The target was an NAD(P)-binding domain-containing protein from Actinomycetes.

Target sequence: MLADQGETLTLFARDTSRIHAVPEGAAVIQGDVNDRVTLAQAVRGQDVVYANLAGDIDRQAQAVVETMQAEGVQRLIFVTALGIYREVPGAFGRWNRDTIGEATLDTYAAASDTVEASTLDYTVLRPAWLSDADEINYQTTRRDEPFRGTTVSRRSVAALVADLVANPDTHIRENLGVNKPSTDGDRPVW

Starting nanobody, numbered sequentially along the chain: QVQLVESGGGSVQAGGSLRLSCAASGSVFSINTMGWYRQAPGKQRELVAAITREGRTDYADFVKGRFTISRDNAKNTVYLQMNSLKPEDTAVYYCKASLYFSLSDGSAINYWGQGTQVTVSS

The two are predicted to dock like this:
Amino acid sequence: MLADQGETLTLFARDTSRIHAVPEGAAVIQGDVNDRVTLAQAVRGQDVVYANLAGDIDRQAQAVVETMQAEGVQRLIFVTALGIYREVPGAFGRWNRDTIGEATLDTYAAASDTVEASTLDYTVLRPAWLSDADEINYQTTRRDEPFRGTTVSRRSVAALVADLVANPDTHIRENLGVNKPSTDGDRPVW
Amino acid sequence: QVQLVESGGGSVQAGGSLRLSCAASGSVFSINTMGWYRQAPGKQRELVAAITREGRTDYADFVKGRFTISRDNAKNTVYLQMNSLKPEDTAVYYCKASLYFSLSDGSAINYWGQGTQVTVSS
Repeated sequence: MLADQGETLTLFARDTSRIHAVPEGAAVIQGDVNDRVTLAQAVRGQDVVYANLAGDIDRQAQAVVETMQAEGVQRLIFVTALGIYREVPGAFGRWNRDTIGEATLDTYAAASDTVEASTLDYTVLRPAWLSDADEINYQTTRRDEPFRGTTVSRRSVAALVADLVANPDTHIRENLGVNKPSTDGDRPVW
Repeated sequence: QVQLVESGGGSVQAGGSLRLSCAASGSVFSINTMGWYRQAPGKQRELVAAITREGRTDYADFVKGRFTISRDNAKNTVYLQMNSLKPEDTAVYYCKASLYFSLSDGSAINYWGQGTQVTVSS
């Protein structure tokens, strides 16, 4: 199974977002993956790659894209964060940028740009601030729309990822903000 | 900025009890998870207990059953009720508050208190 391939596979990083078993045809890449041989082995023969990177994310996104292209795997679900395009409006947007930091947001933006410049069948996700609420309740916004809301449950994001895996022809080459409806405010509304 | 103020530390004989408190101020509406860590001399800081806004708790194995974490969301305060204290519980106890902006591990904004000393004598 992919968990034994040397990349950071934190399938149980959070309680409600965990993946019990990797579906047949899916590769899960989490954390900081620097070994191209291990990455190629994880990707080879898979139908979908789910990437949730940490650390030097822009360099890792390049590695993921190049490896997927070399292995002939087209479907990528790539997780980033809200605010990477200055798309979060008003006082919340200012707070968000001050809190996360410009350098961190720029790194996520560079990684997303690498993915979007590729020929892959990607979907980029930009989740809002995460809650541990036991609910599935979210909406999405396009990249060219202002980001809406301030929070979303981990379980909601996991449900969206599961839907994308099960319906691989949906949201191809789209970049989606993900939020709980009716959570607008100057700070995260839980 | 979130500011965390611990209180309730002190000295107690083995078998005794203490109640730690940590009040969060500043941008308090943004705090998702609060918890307690401890650090004994010469040891690494370790989790004691954590609690989410929703009331879900996580306890280190060594304290399960003796300590109880609770939270008052209206006061943005977390508590640690420490019963049946042992000399091994002697440490500086730190309050931690966290927010999460990405699903990846390590993508957290963390705030730490200055710590409160707990000393358990034989």

All structures and binding outcomes described here were computed, and none was tested experimentally.

## Trial 1: positions 31 and 109

Ile31Asp + Ile109Val decreased predicted affinity, and the starting design remained the running best. In CDR1, Ile31 had made no stable contact, whereas Asp31 lay against the target's Trp190. In CDR3, valine retained the isoleucine's contacts with target Thr99 and Trp129. The nanobody also shifted, drawing Glu54 of CDR2 away from target Asp132 and Ala133. That loss may have contributed, but this trial alone could not separate the substitutions.

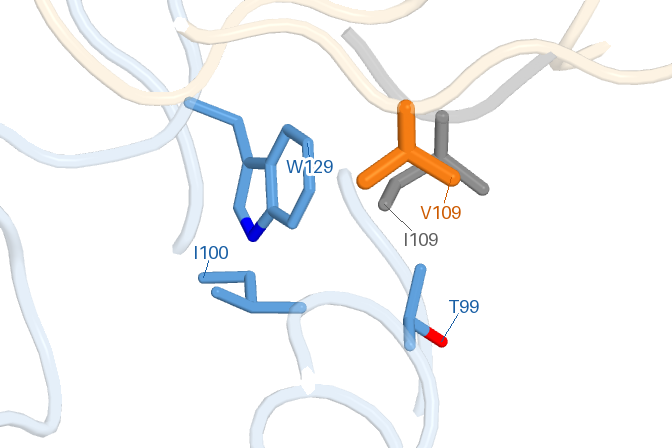
Ile109Val beside target Thr99, Ile100 and Trp129, with the old side chain in gray, the new one in orange and target residues in blue. Throughout, dashed lines are the polar contacts of just the one model drawn; the discussion ignores those that don't recur across predictions.

## Trial 2: position 103

Leu103Phe left predicted affinity essentially unchanged and was not retained. This CDR3 leucine had rested against the hydrophobic target residues Val79, Leu130 and Val157, with its backbone hydrogen-bonded to Asn52. Phenylalanine gave up Val79 and the hydrogen bond but lay against Asn52 and Arg154, suggesting a roughly even exchange.

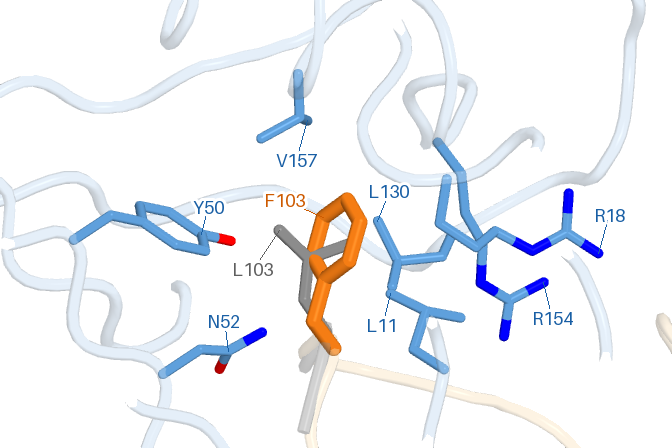
Leu103Phe with target Asn52, Leu130, Arg154 and Val157.

## Trial 3: positions 32 and 100

With Asn32Leu + Tyr100Asn, predicted affinity stayed about the same, and neither substitution was kept. Position 32 in CDR1 lost its contact with target Trp190. In CDR3, Tyr100 had formed a backbone-to-backbone hydrogen bond with target Leu130 and leaned on Leu130 and Arg154, whereas asparagine only grazed Trp129 and Arg154. The nanobody settled differently, bringing its Val28 and Ile31 against target Trp95, which perhaps offset the losses.

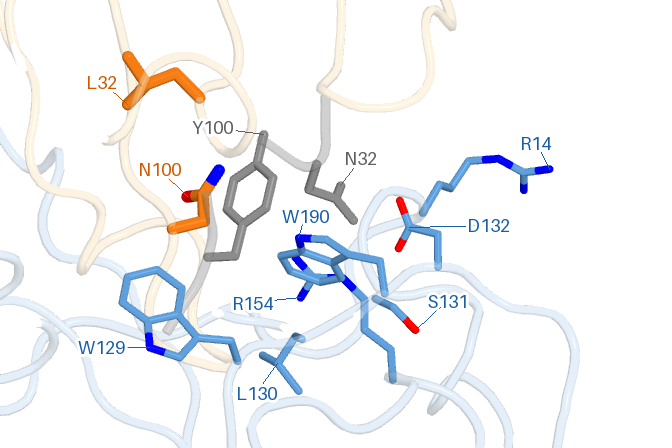
Tyr100Asn and Asn32Leu with target Trp129, Leu130, Arg154 and Trp190.

## Trial 4: position 109

Ile109Val alone increased predicted affinity and gave a new running best. Valine, one carbon smaller, covered the same target residues, Thr99 and Trp129, so the contacts did not explain the gain. The result did suggest that Asp31, alone or in combination with the valine, had been the liability in the first trial.

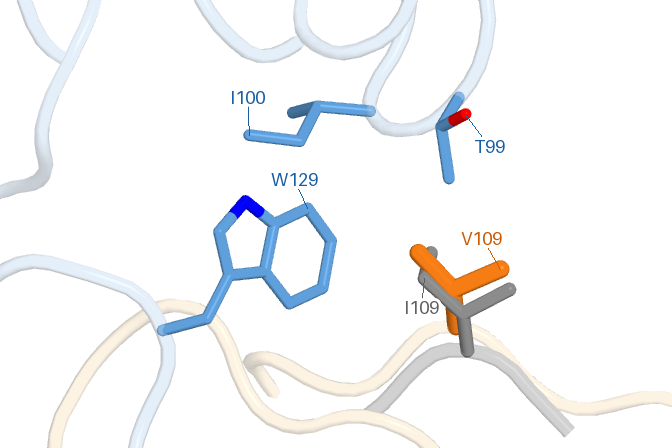
Ile109Val with target Thr99, Ile100 and Trp129.

## Trial 5: position 100

Predicted affinity decreased sharply with Tyr100Met, which was discarded. The tyrosine had joined CDR3 to the target strand carrying Leu130, through both packing and a backbone hydrogen bond. The variant could not be placed reliably on the target, leaving its contacts unknown. Because asparagine had been tolerated here alongside Asn32Leu and a shifted pose, a strict need for an aromatic ring could not be inferred.

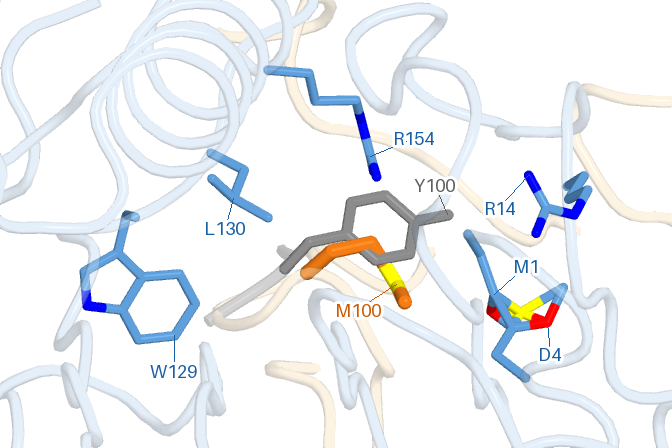
Tyr100Met with target Trp129, Leu130 and Arg154.

## Trial 6: positions 102 and 111

Ser102Thr + Tyr111Gln, both in CDR3, caused a large decrease in predicted affinity and was rejected. In the running best, Ser102 was hydrogen-bonded to the backbone of target Thr80, while Tyr111 only brushed Thr99. No dependable binding pose emerged for the variant. Threonine's extra methyl may have crowded the serine's site, or the tyrosine may have supported the loop's shape.

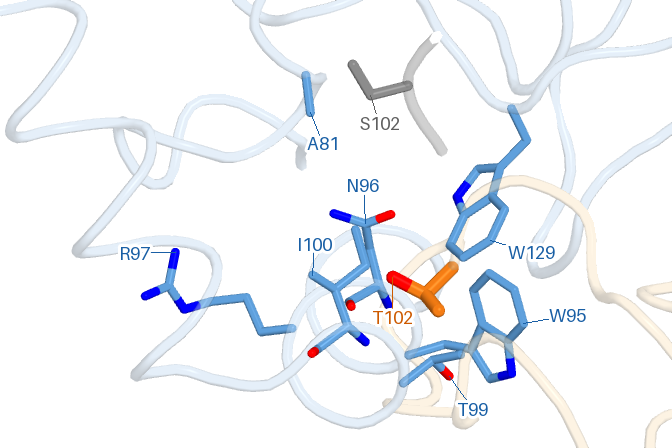
Ser102Thr, laid onto the earlier design's pose, with target Ala81, Trp95, Ile100 and Trp129.

## Trial 7: positions 102 and 107

Ser102Arg + Ser107Arg decreased predicted affinity, leaving the running best as it was. Arg102 kept the serine's bond to target Thr80, added bonds to the backbones of Leu53 and Val79, and lay along Thr80 and Tyr108. Arg107, also in CDR3, exchanged a hydrogen bond with target Tyr108 for one with Thr104. Meanwhile the nanobody's Phe101 lost target Ala81. The added bonds may not have repaid the cost of fitting long, charged side chains against an uncharged surface.

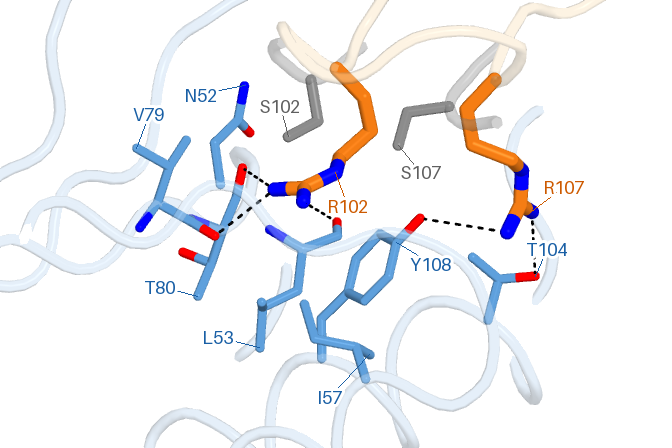
Ser102Arg and Ser107Arg with target Leu53, Val79, Thr80, Thr104 and Tyr108.

## Trial 8: position 103

A decrease in predicted affinity followed Leu103Trp, so the leucine stayed. Tryptophan retained target Leu130 and Val157 but traded Phe12 and Val79 for Arg154 and Ala158. Phenylalanine had also lost Val79 without an evident penalty, so the greater bulk of the indole ring seemed the likelier problem.

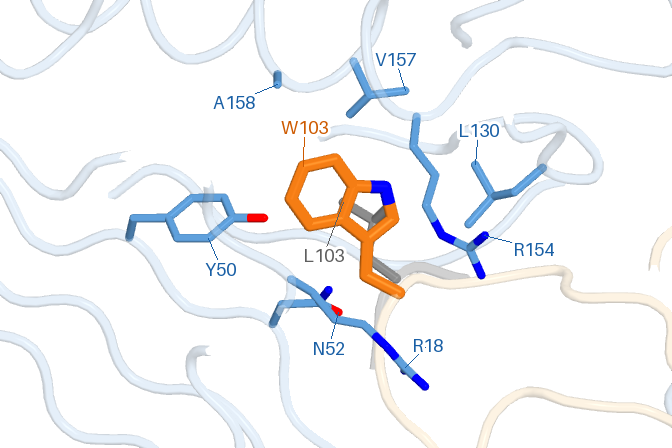
Leu103Trp with target Leu130, Arg154, Val157 and Ala158.

## Trial 9: position 99

Leu99Ile decreased predicted affinity steeply and was dropped. Both isomers lay against the target's Trp95 and Trp129, and the nanobody's Phe29 even gained a contact with Pro188, so the contacts offered no explanation. Isoleucine branches closer to the backbone, which may have strained CDR3 or spoiled its fit against the tryptophans.

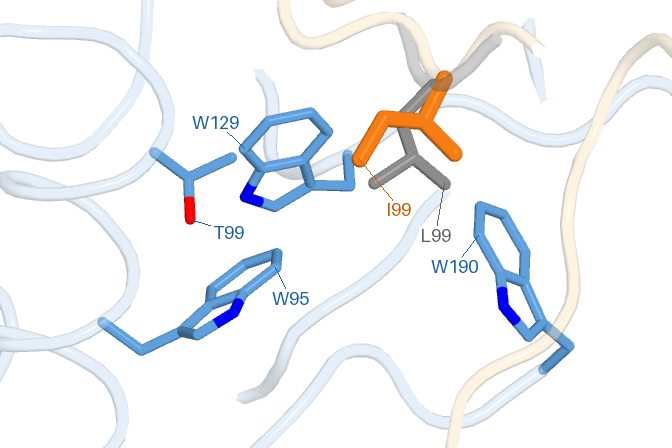
Leu99Ile with target Trp95, Thr99, Trp129 and Trp190.

## Trial 10: positions 30 and 104

For Ser30Arg + Ser104Pro, the decrease in predicted affinity was large, and neither was carried forward. The backbone of Ser30 in CDR1 had been hydrogen-bonded to target Trp190. Ser104 in CDR3 had bonded through its backbone to target Asn52, bonded to the backbone of Leu53 and touched Ala54. The variant had no trustworthy pose. Proline lacks both a hydroxyl and a backbone NH, making it a plausible cause, although the arginine could not be excluded.

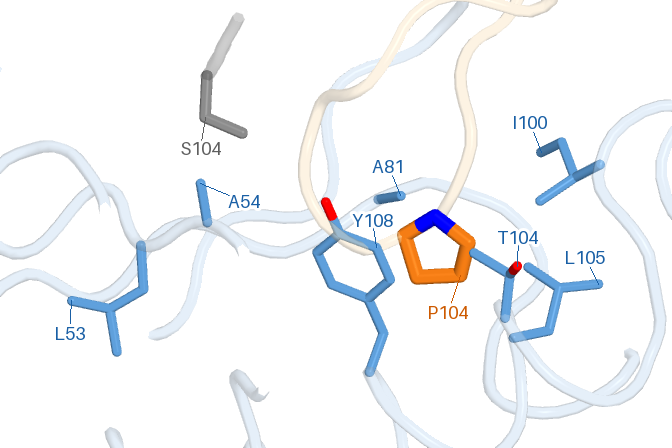
Ser104Pro, laid onto the earlier design's pose, with target Leu53, Ala54 and Tyr108.

## Trial 11: positions 33 and 105

Thr33His + Asp105Glu increased predicted affinity, and both entered the running best. In CDR1, Thr33 had scarcely reached target Asp132, whereas the longer histidine hydrogen-bonded to it, a natural pairing for an acidic residue. In CDR3, Asp105 had been at the fringe of target Arg14, and glutamate made no lasting contact. The histidine's bond was the more visible explanation, but neither substitution was tested alone.

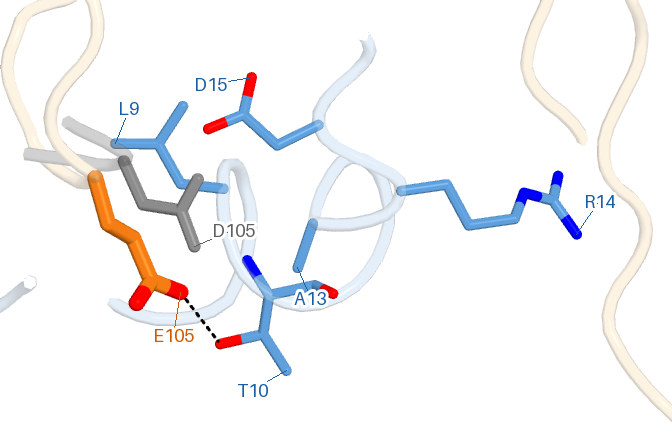
Asp105Glu with target Ala13, Arg14 and Asp15.

## Trial 12: position 30

Predicted affinity increased with Ser30Thr, which joined the running best. Threonine preserved the backbone hydrogen bond to target Trp190 and found no new partner. Elsewhere, the nanobody's Glu105 now formed a salt bridge with target Arg14. Any benefit may therefore have been indirect, with the branched residue steadying CDR1 and subtly adjusting the interface.

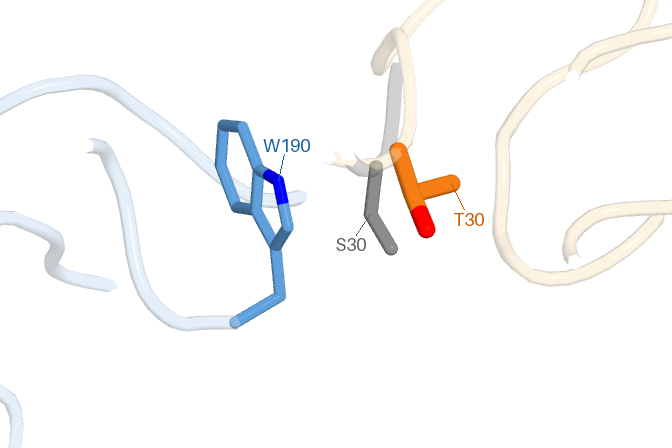
Ser30Thr with target Trp190.

## Trial 13: position 101

Phe101Leu brought a large decrease in predicted affinity and was set aside. This CDR3 phenylalanine had spanned target Ala81, Trp129 and the helical residues Ile100, Thr104 and Tyr108. Leucine reached only Ile100 and Trp129. Its neighbors also loosened, with Leu103 losing target Val79 and Leu130, and Ser104 losing its bond to Leu53. The ring apparently both filled a broad hydrophobic site and held the loop in place.

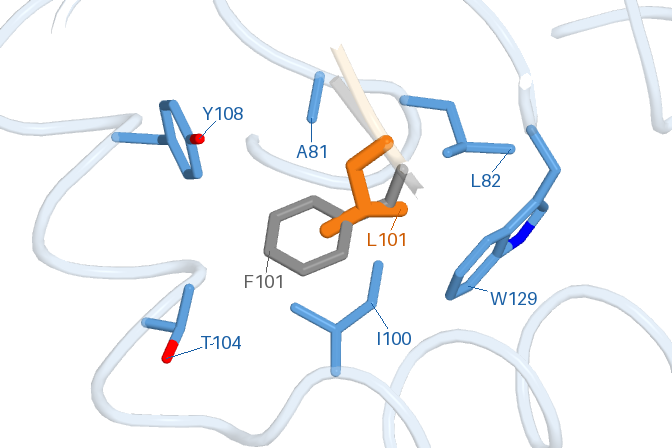
Phe101Leu with target Ala81, Ile100, Thr104, Tyr108 and Trp129.

## Trial 14: position 29

After Phe29Gly, predicted affinity decreased greatly, and the running best was unchanged. The CDR1 phenylalanine had nestled against target Trp95, Arg187 and Pro188, while glycine kept only a faint contact with Arg187. The salt bridge from Glu105 to target Arg14 also disappeared. Removing the ring probably cost both buried surface and loop rigidity.

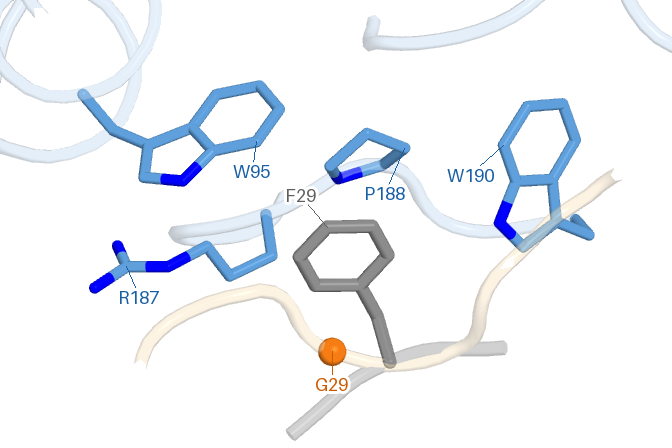
Phe29Gly with target Trp95, Arg187, Pro188 and Trp190.

## Trial 15: positions 100 and 102

Tyr100Val + Ser102Lys markedly decreased predicted affinity and was not adopted. Valine preserved the tyrosine's packing and backbone bond with target Leu130. Lysine replaced the serine's bond to target Thr80 with bonds to Asn52 and Leu53, and lay against Val79, Thr80 and Tyr108. Nearby, Phe101 lost target Thr104, Leu103 lost Val79, and Ser104 lost its bond to Asn52. The lysine may have displaced its neighbors, although the valine's share remained unknown.

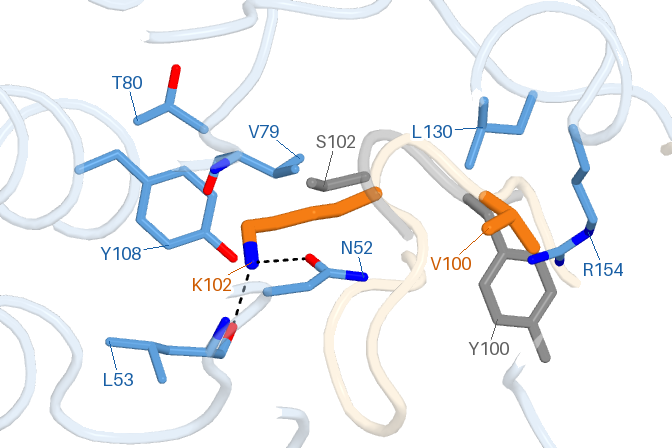
Ser102Lys and Tyr100Val with target Asn52, Leu53, Thr80, Tyr108 and Leu130.

## The resulting design and the target's preferences

The best design overall came from trial 12 and carried Ser30Thr + Thr33His + Asp105Glu + Ile109Val. Its predicted affinity was far higher than that of the starting nanobody, and its interface was modelled with confidence.

Final sequence: QVQLVESGGGSVQAGGSLRLSCAASGSVFTINHMGWYRQAPGKQRELVAAITREGRTDYADFVKGRFTISRDNAKNTVYLQMNSLKPEDTAVYYCKASLYFSLSEGSAVNYWGQGTQVTVSS

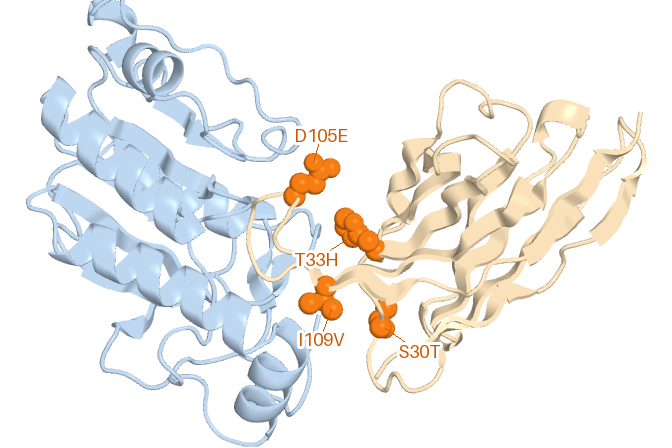
The whole final complex, with the target in pale blue, the nanobody in pale orange and side chains that differ from the start as orange spheres.

The predictions favored a closely fitted, largely hydrophobic CDR3. Phe101 supplied an aromatic ring for the site around target Ile100, Tyr108 and Trp129, Leu99 met Trp95 and Trp129, and Val109 provided a compact contact with Thr99 and Trp129. Position 103 accepted leucine or phenylalanine against target Leu130 and Val157. Tyr100 paired with the Leu130 backbone, and small serines at 102, 104 and 107 bonded to target Thr80, Asn52 and Leu53, and Tyr108, respectively. Around this core, the predictions favored an aromatic Phe29 against target Trp95 and Pro188, Thr30 beside Trp190, and the jointly introduced His33 and Glu105, which complemented Asp132 and Arg14.

They disfavored shrinking Phe29 or Phe101, and placing isoleucine at 99, methionine at 100 or tryptophan at 103. Aspartate at 31, larger residues at 102, arginine at 107 and proline at 104 also appeared best avoided, although each was seen only in a pair. On this target, extra contacts did not by themselves increase predicted affinity, and the gains came from modest changes that left the central CDR3 residues intact.